# Nanobody variants against an HPr family phosphocarrier protein

The target was an HPr family phosphocarrier protein from Alicyclobacillaceae.

Target sequence: MVQQSVKIALVRGLAARPAAEFVKMASSFESRVRIGRNGQWVDAKSILGVMSMALSQGDEIIVQADGADEDVALASLVKFLSAPGL

Starting nanobody, numbered sequentially along the chain: QVQLVESGGALVQPGGSLRLSCAASGFTVRDAYMRWYRQAPGKEREWVAGIAEGRDITSYEDSVEGRFTISRDDARNTVYLQMNSLKPEDTAVYYCAAVDFDDYGGQQDYWGQGTQVTVSS

Structure prediction before any mutation:
Amino acid sequence: MVQQSVKIALVRGLAARPAAEFVKMASSFESRVRIGRNGQWVDAKSILGVMSMALSQGDEIIVQADGADEDVALASLVKFLSAPGL
Amino acid sequence: QVQLVESGGALVQPGGSLRLSCAASGFTVRDAYMRWYRQAPGKEREWVAGIAEGRDITSYEDSVEGRFTISRDDARNTVYLQMNSLKPEDTAVYYCAAVDFDDYGGQQDYWGQGTQVTVSS
Repeated sequence: MVQQSVKIALVRGLAARPAAEFVKMASSFESRVRIGRNGQWVDAKSILGVMSMALSQGDEIIVQADGADEDVALASLVKFLSAPGL
Repeated sequence: QVQLVESGGALVQPGGSLRLSCAASGFTVRDAYMRWYRQAPGKEREWVAGIAEGRDITSYEDSVEGRFTISRDDARNTVYLQMNSLKPEDTAVYYCAAVDFDDYGGQQDYWGQGTQVTVSS
């Protein structure tokens, strides 16, 4: 299991469209992927879970990956969240 | 048009080696998350190895780690799976797969046709 703290750089945060892209990306990985904030965790592969967090630009979250491709998964998801995005 | 074409599958003896190739057209392999999957008779398709977009970060399924190596040749737009110390349980159809994370047209999952690897005495 690996995890990393990330400050969301996406200019629209994880609104509907960026959230859909994030969930699609997370779903391409074999690892269990979660995002956490203030001790609350959601499945990164669930569009409803991700949107429920109402994440905005500048919000700080933890990305967690657990599985055989966890290093690839963490790297890709952190990169996506760290860009100004869509 | 995106195309992934696997090659290099063969019949080999236990302990042998093979290199599989996945030639890509219609996108740049460096810009995609490139993966190898395999499916043995009567089993679900399983992930084997992956190489991250834009980086040389690689990951492997536990039973192949230390024996298999995924790599990328940007000049040939090709991904390889070097398979060493092959075992009968590695017998499967091997598939190359790609996820292009480019947001123009959305993220898409692409698959090759597969190449047969058989490890038998």

All structures, and the effect of every change, were predicted by computation and not measured.

## CDR3 and the helix around target Lys24

The first mutant carried G106E/Q107M in CDR3. In the starting nanobody, Gly106 had no consistent contact with the target, while Gln107 lay against target Lys24 and Met25 and hydrogen-bonded to Glu21 and the Met25 backbone. The pair was predicted to be strongly beneficial. Glu106 formed a salt bridge with target Lys24, and Met107 kept the packing while bonding to Glu21 through its own backbone. Elsewhere, binder Glu53 and Ser59 gained packing, whereas Tyr33 lost a hydrogen bond to target Asp69 and Val99 left target Ser28. Charge pairing, a more hydrophobic side chain against the helix, or both may have contributed. This mutant became the template, the design on which further changes were made.

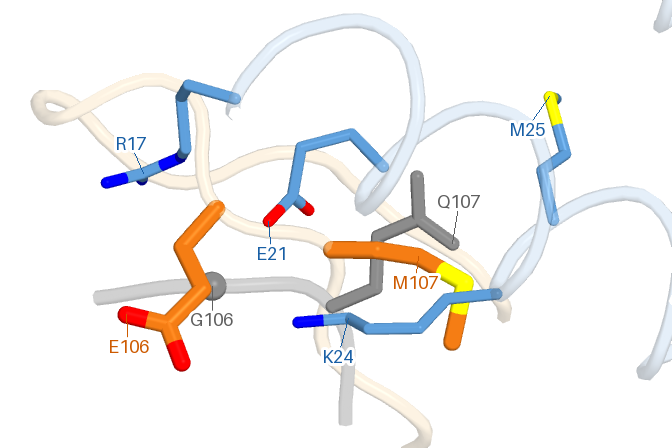
G106E/Q107M beside target Arg17, Glu21, Lys24 and Met25, with old side chains in gray, new ones in orange and target residues in blue. Dashes in these pictures mark polar contacts in a single prediction; the text goes by what most predictions agree on, which may be fewer bonds.

M107R replaced the methionine resting on target Lys24 and Met25. This change was predicted to be severely damaging, and the complex could no longer be modelled with confidence. Arginine probably suited the site poorly because it brought a positive charge close to target Lys24 in place of nonpolar packing. Met107 was retained.

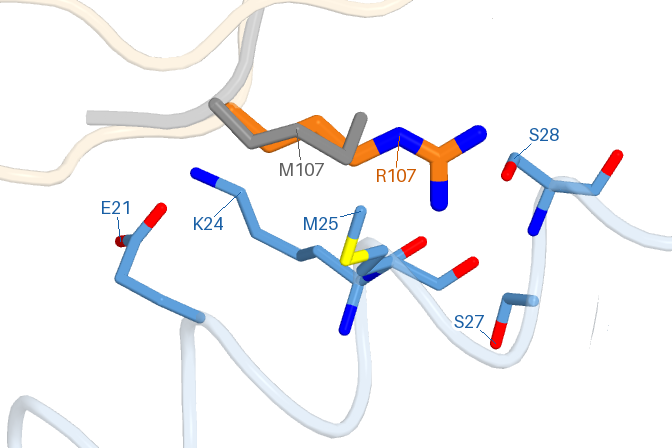
M107R with target Glu21, Lys24, Met25 and Ser28.

## CDR2 and the surface around target Val72

G50D/S59K altered a glycine that grazed target Val72 and a serine that sat against Asp69 and Val72. A strongly deleterious effect was predicted, and the template was kept. No reliable binding mode emerged. Although lysine might seem a match for this acidic stretch, either larger side chain may have lacked room, and binder Asp50 may have been repelled by target Asp69.

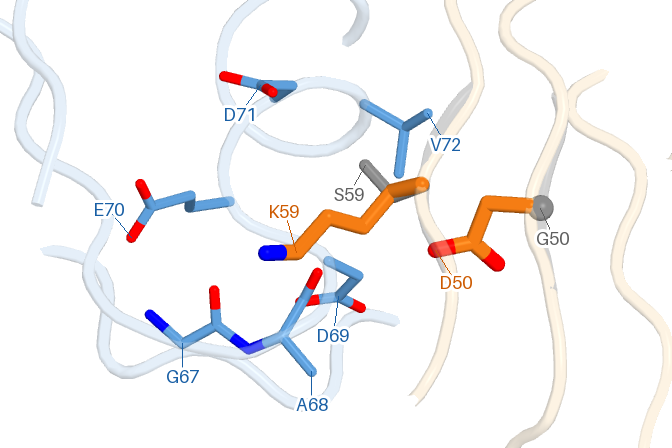
G50D/S59K against the target segment from Gly67 to Val72.

I51M/G105V combined changes in CDR2 and CDR3. Ile51 had only marginal contact with target Val72, as did Gly105 with Glu21 and Leu86. The mutant was predicted to be deleterious and was not carried forward. Met51 remained peripheral, and Val105 just reached target Lys24. Binder Glu53, Ser59 and Phe101 lost packing with target Lys79, Val72 and Phe80, respectively, while binder Tyr33, Phe101 and Tyr104 gained other contacts. This mixed rearrangement offered no clear explanation.

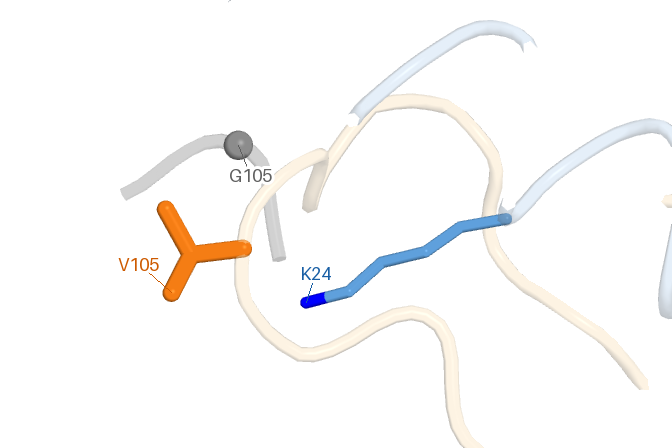
G105V next to target Lys24.

In I51L/A52I, both original residues were near target Val72, with Ala52 packed against it and Ile51 at its fringe. The combination was predicted to be highly damaging and was set aside. The nanobody could not be placed confidently. A branched isoleucine may have overfilled the space occupied by the alanine methyl group, although the two changes were not separated.

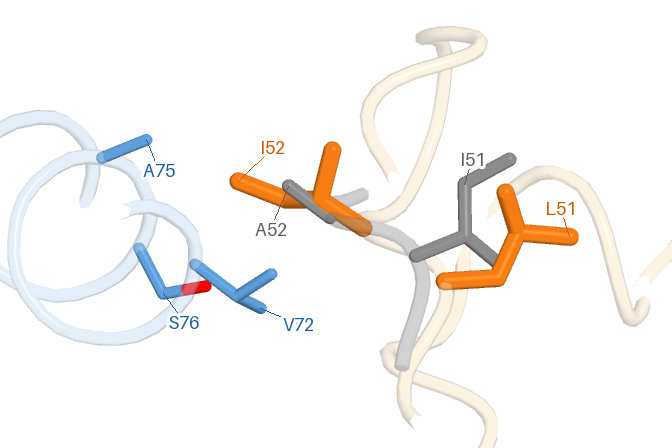
I51L/A52I with target Val72, Ala75 and Ser76.

T58I/S59V exchanged two hydroxyl-bearing residues for aliphatic ones. Thr58 had skimmed target Asp71 and Val72, and Ser59 had leaned on Asp69 and Val72. Relative to the template, the pair was predicted to be strongly deleterious, and it gave no dependable model of the complex. Purely nonpolar, branched side chains were plausibly a poor match for the carboxylates and backbone groups of this target segment.

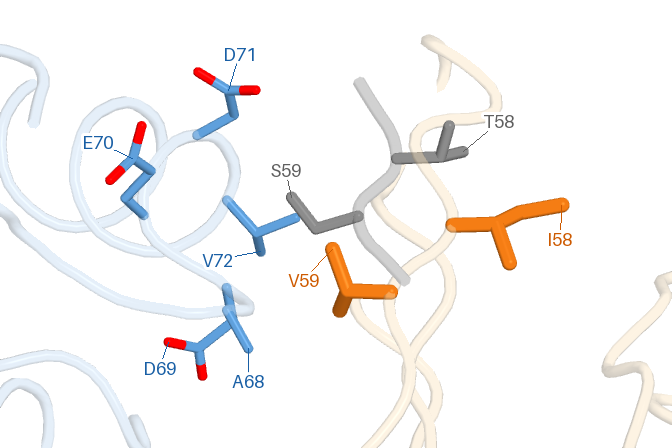
T58I/S59V alongside target residues Ala68 to Val72.

G50M/I51H changed two residues that each made only glancing contact with target Val72. It was predicted to be severely damaging, leaving the template as it was. With the binding geometry uncertain, new contacts could not be assigned. Taken with G50D/S59K, the result suggested little room for a side chain at position 50, but that position was never changed alone.

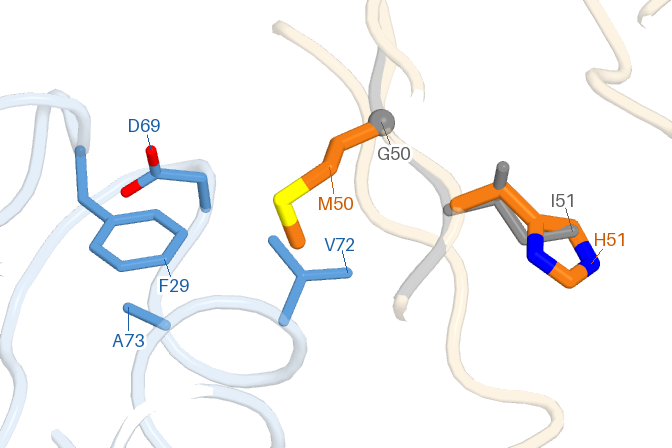
G50M/I51H near target Phe29, Asp69, Val72 and Ala73.

I51V shortened the isoleucine at the edge of target Val72 by one carbon. The change was predicted to be neutral, and Ile51 stayed in the template. Valine made the same faint contact, consistent with a position that contributed little directly to the interface and could accept a closely related side chain.

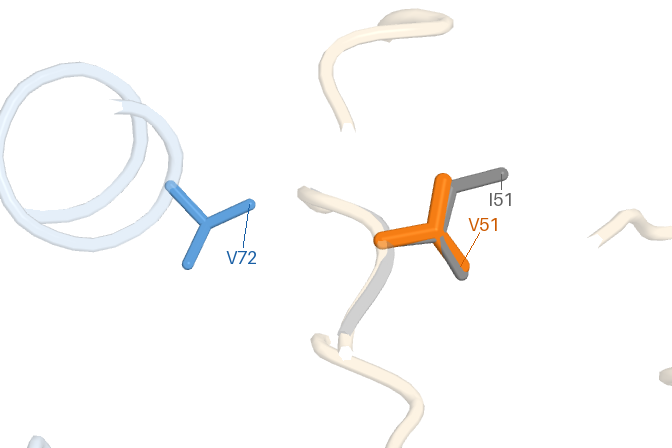
I51V and target Val72.

S59N placed an amide where serine had packed against target Asp69 and Val72. It was predicted to be advantageous and was adopted into the template. Asn59 nestled against target Ala68, Asp69, Asp71 and Val72, hydrogen-bonding to the Asp71 side chain and to the backbone of Asp71 and Val72. Able both to donate and to accept hydrogen bonds, asparagine appeared well matched to this junction of loop and helix. That presumably outweighed the packing lost between binder Ala52 and target Val72, and between binder Glu53 and target Lys79.

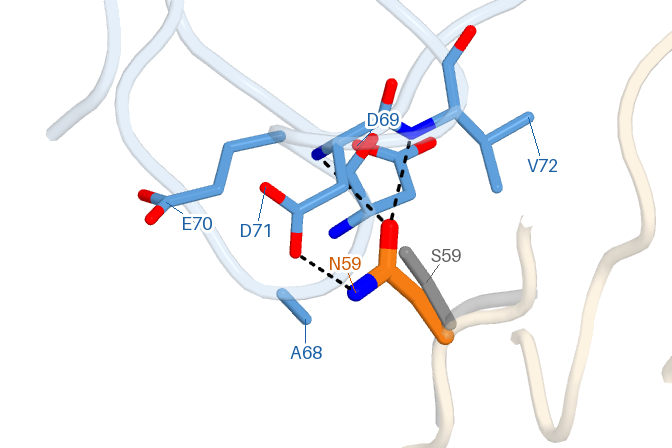
S59N with target Ala68, Asp69, Asp71 and Val72.

## CDR3 and CDR2 along the target helices

F101E substituted a carboxylate for the CDR3 ring that lay on target Met25 and Phe80. The change was predicted to be tolerated, with no clear gain or loss, so Phe101 was kept. Glu101 made no persistent contact, but binder Met107 gained packing against target Glu21 and Phe80. The methionine may have compensated, or the ring may have contributed less than its contacts implied.

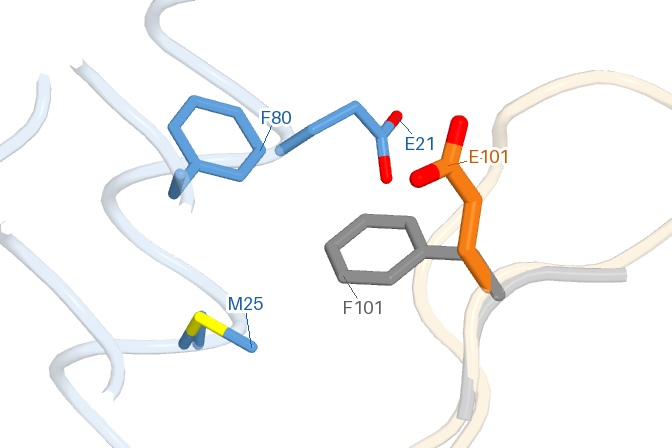
F101E beside target Glu21, Met25 and Phe80.

E53P/M107G affected both loops. Glu53 had packed against and hydrogen-bonded to target Ser76, while Met107 had covered Lys24 and Met25. The prediction was a strongly deleterious effect, and neither change was retained. Pro53 still touched target Ser76 but without the hydrogen bond, and Gly107 scarcely reached Lys24. Binder Phe101 also left target Phe80, although binder Arg35 and Ala52 regained contacts. Loss of the hydrophobic side chain, of the hydrogen bond, or of both was the likely cause.

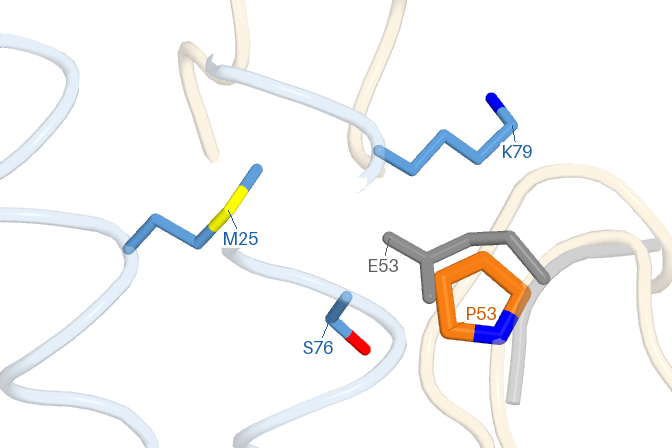
E53P with target Met25, Ser76 and Lys79.

N59I/M107Y replaced the asparagine bonded to target Asp71 and Val72 together with the methionine on Lys24 and Met25. This mutant was predicted to be highly damaging relative to the template and yielded no trustworthy arrangement of the two proteins. Isoleucine could not supply the amide's hydrogen bonds, and a rigid tyrosine ring may have fitted poorly where a flexible chain had lain.

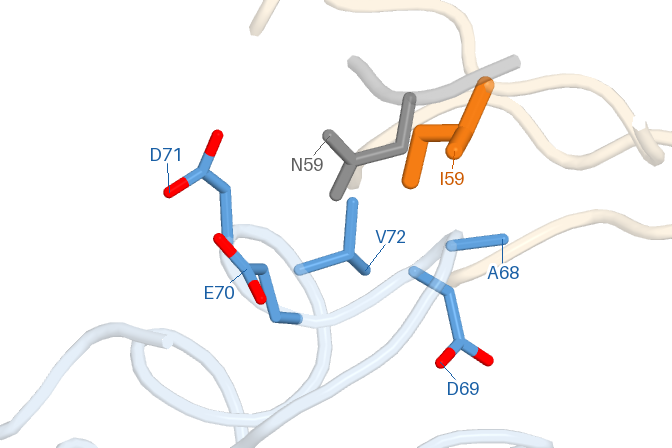
N59I facing target residues Ala68 to Val72.

G54Q added a side chain to a CDR2 glycine that lightly brushed target Lys79. It was predicted to be deleterious, and the template kept Gly54. Gln54 made the same minimal contact, so the interface did not explain the result. The loop may have favored a backbone conformation more accessible to glycine.

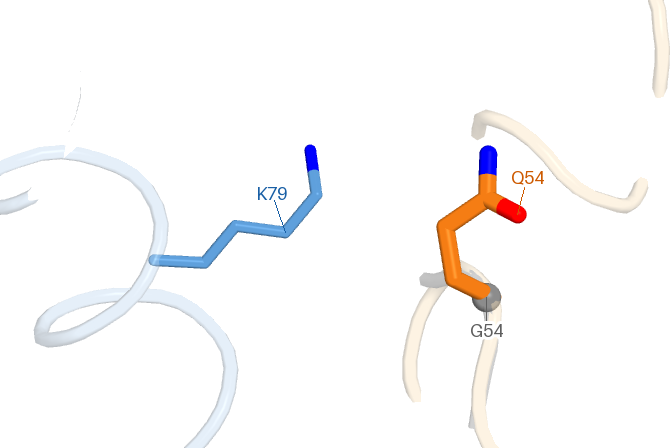
G54Q near target Lys79.

## CDR1 and CDR2 beside target Phe29 and Val72

Y33R/I51P changed the CDR1 tyrosine seated on target Phe29 and Val72, along with the isoleucine bordering Val72. Together they were predicted to be severely deleterious and were dropped. No confident complex was obtained. Arginine would have brought charge to a hydrophobic patch, and proline could have distorted the strand leading into the CDR2 turn; either might have sufficed.

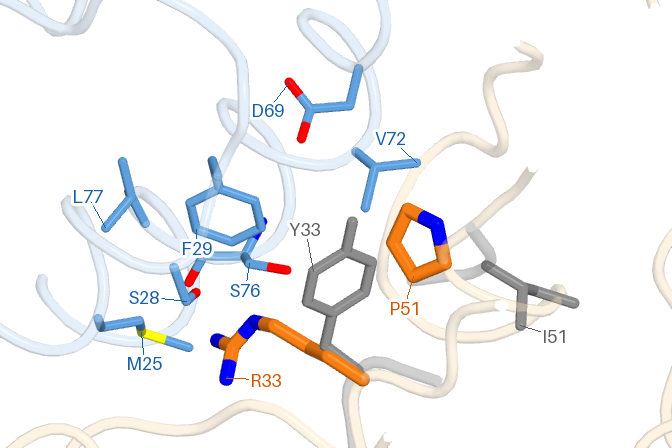
Y33R/I51P with target Met25, Phe29, Asp69 and Val72.

Y33W/N59E enlarged the ring on target Phe29 and Val72 and put an acid in place of the amide bonded to Asp71 and Val72. A highly damaging effect was predicted, and the template again stood. The nanobody's placement was unresolved. Repulsion between binder Glu59 and target Asp69 and Asp71 was a plausible reason, as was crowding by the tryptophan.

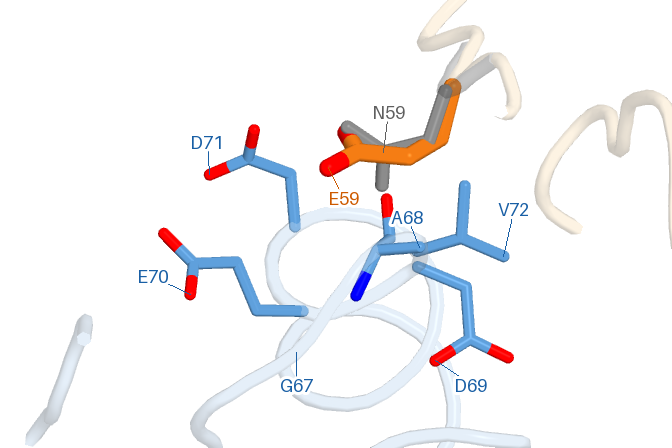
N59E beside the target segment from Gly67 to Val72.

## The CDR3 contact near target Glu21 and the CDR2 periphery

The next mutant was E106D/M107K. In the current template, Glu106 no longer paired with target Lys24 and only grazed Arg17 and Glu21, whereas Met107 still rested on Lys24 and Met25. The pair was predicted to be strongly damaging and was not adopted. It gave no reliable binding mode. The resemblance to M107R suggested that positive charge at position 107 was unfavorable, although an effect of the shorter Asp106 could not be excluded.

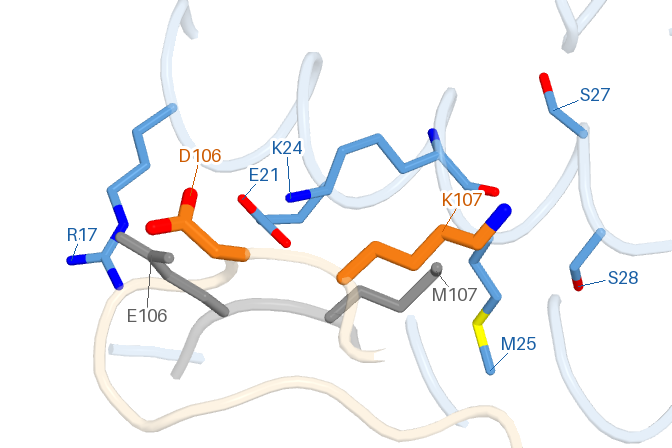
E106D/M107K with target Arg17, Glu21, Lys24 and Met25.

R55T/M107L changed a CDR2 arginine with no stable target contact and the methionine that packed against Lys24 and Met25 and bonded through its backbone to Glu21. The mutant was predicted to be beneficial and became the template. Thr55 also lacked a consistent contact. Leu107 preserved the methionine's interactions and added a backbone hydrogen bond to target Lys24. The backbone of binder Gly105 bonded to target Arg17, and binder Ala52 and Glu53 recovered their packing on target Val72 and Lys79. The compact leucine may have seated CDR3 better, but removing the charge at position 55 could also have helped.

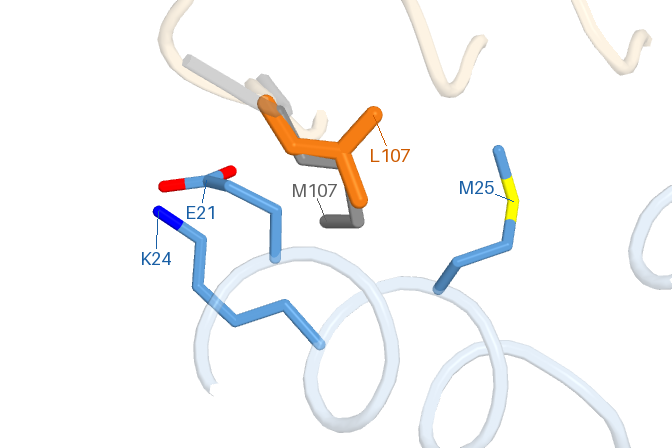
M107L against target Glu21, Lys24 and Met25.

## The interface as a whole

The best design carried R55T/S59N/G106E/Q107L, a set of changes predicted to be strongly advantageous relative to the starting nanobody, and its interface was modelled with confidence.

Final sequence: QVQLVESGGALVQPGGSLRLSCAASGFTVRDAYMRWYRQAPGKEREWVAGIAEGTDITNYEDSVEGRFTISRDDARNTVYLQMNSLKPEDTAVYYCAAVDFDDYGELQDYWGQGTQVTVSS

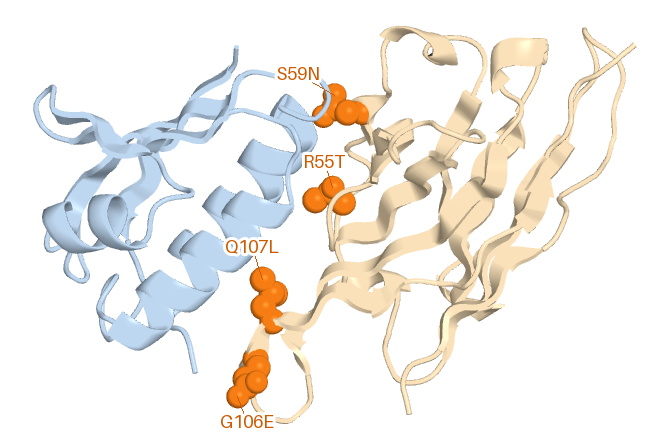
The final complex, with the target in pale blue, the nanobody in pale orange and side chains that differ from the start as orange spheres.

The predictions favored a binder that engaged two chemically different sites. Against target Lys24 and Met25, binder position 107 was best served by a medium-sized, uncharged, nonaromatic side chain, leucine or methionine. At the acidic segment from target Ala68 to Val72, position 59 favored asparagine, whose neutral amide reached both side-chain and backbone groups. Around these sites, binder Tyr33, Ala52 and Ile57 enclosed target Val72, and binder Glu53 bonded to target Ser76. Framework residues Tyr37 and Trp47 contacted target Glu30 but were never varied. Binder Phe101 was replaceable by glutamate, and the separate value of Thr55 and Glu106 remained unknown.

The clearest changes to avoid, according to the predictions, were arginine at binder position 107 and, less severely, glutamine at 54. Evidence from paired changes also argued against lysine, glycine or tyrosine at 107, charged or aliphatic residues at 59, larger residues at 50 and 52, and replacement of Tyr33. Overall, the models favored aliphatic packing on the target's Lys24 helix, neutral hydrogen bonding at its acidic segment, and small CDR2 residues at positions 50 and 52 beside its Val72.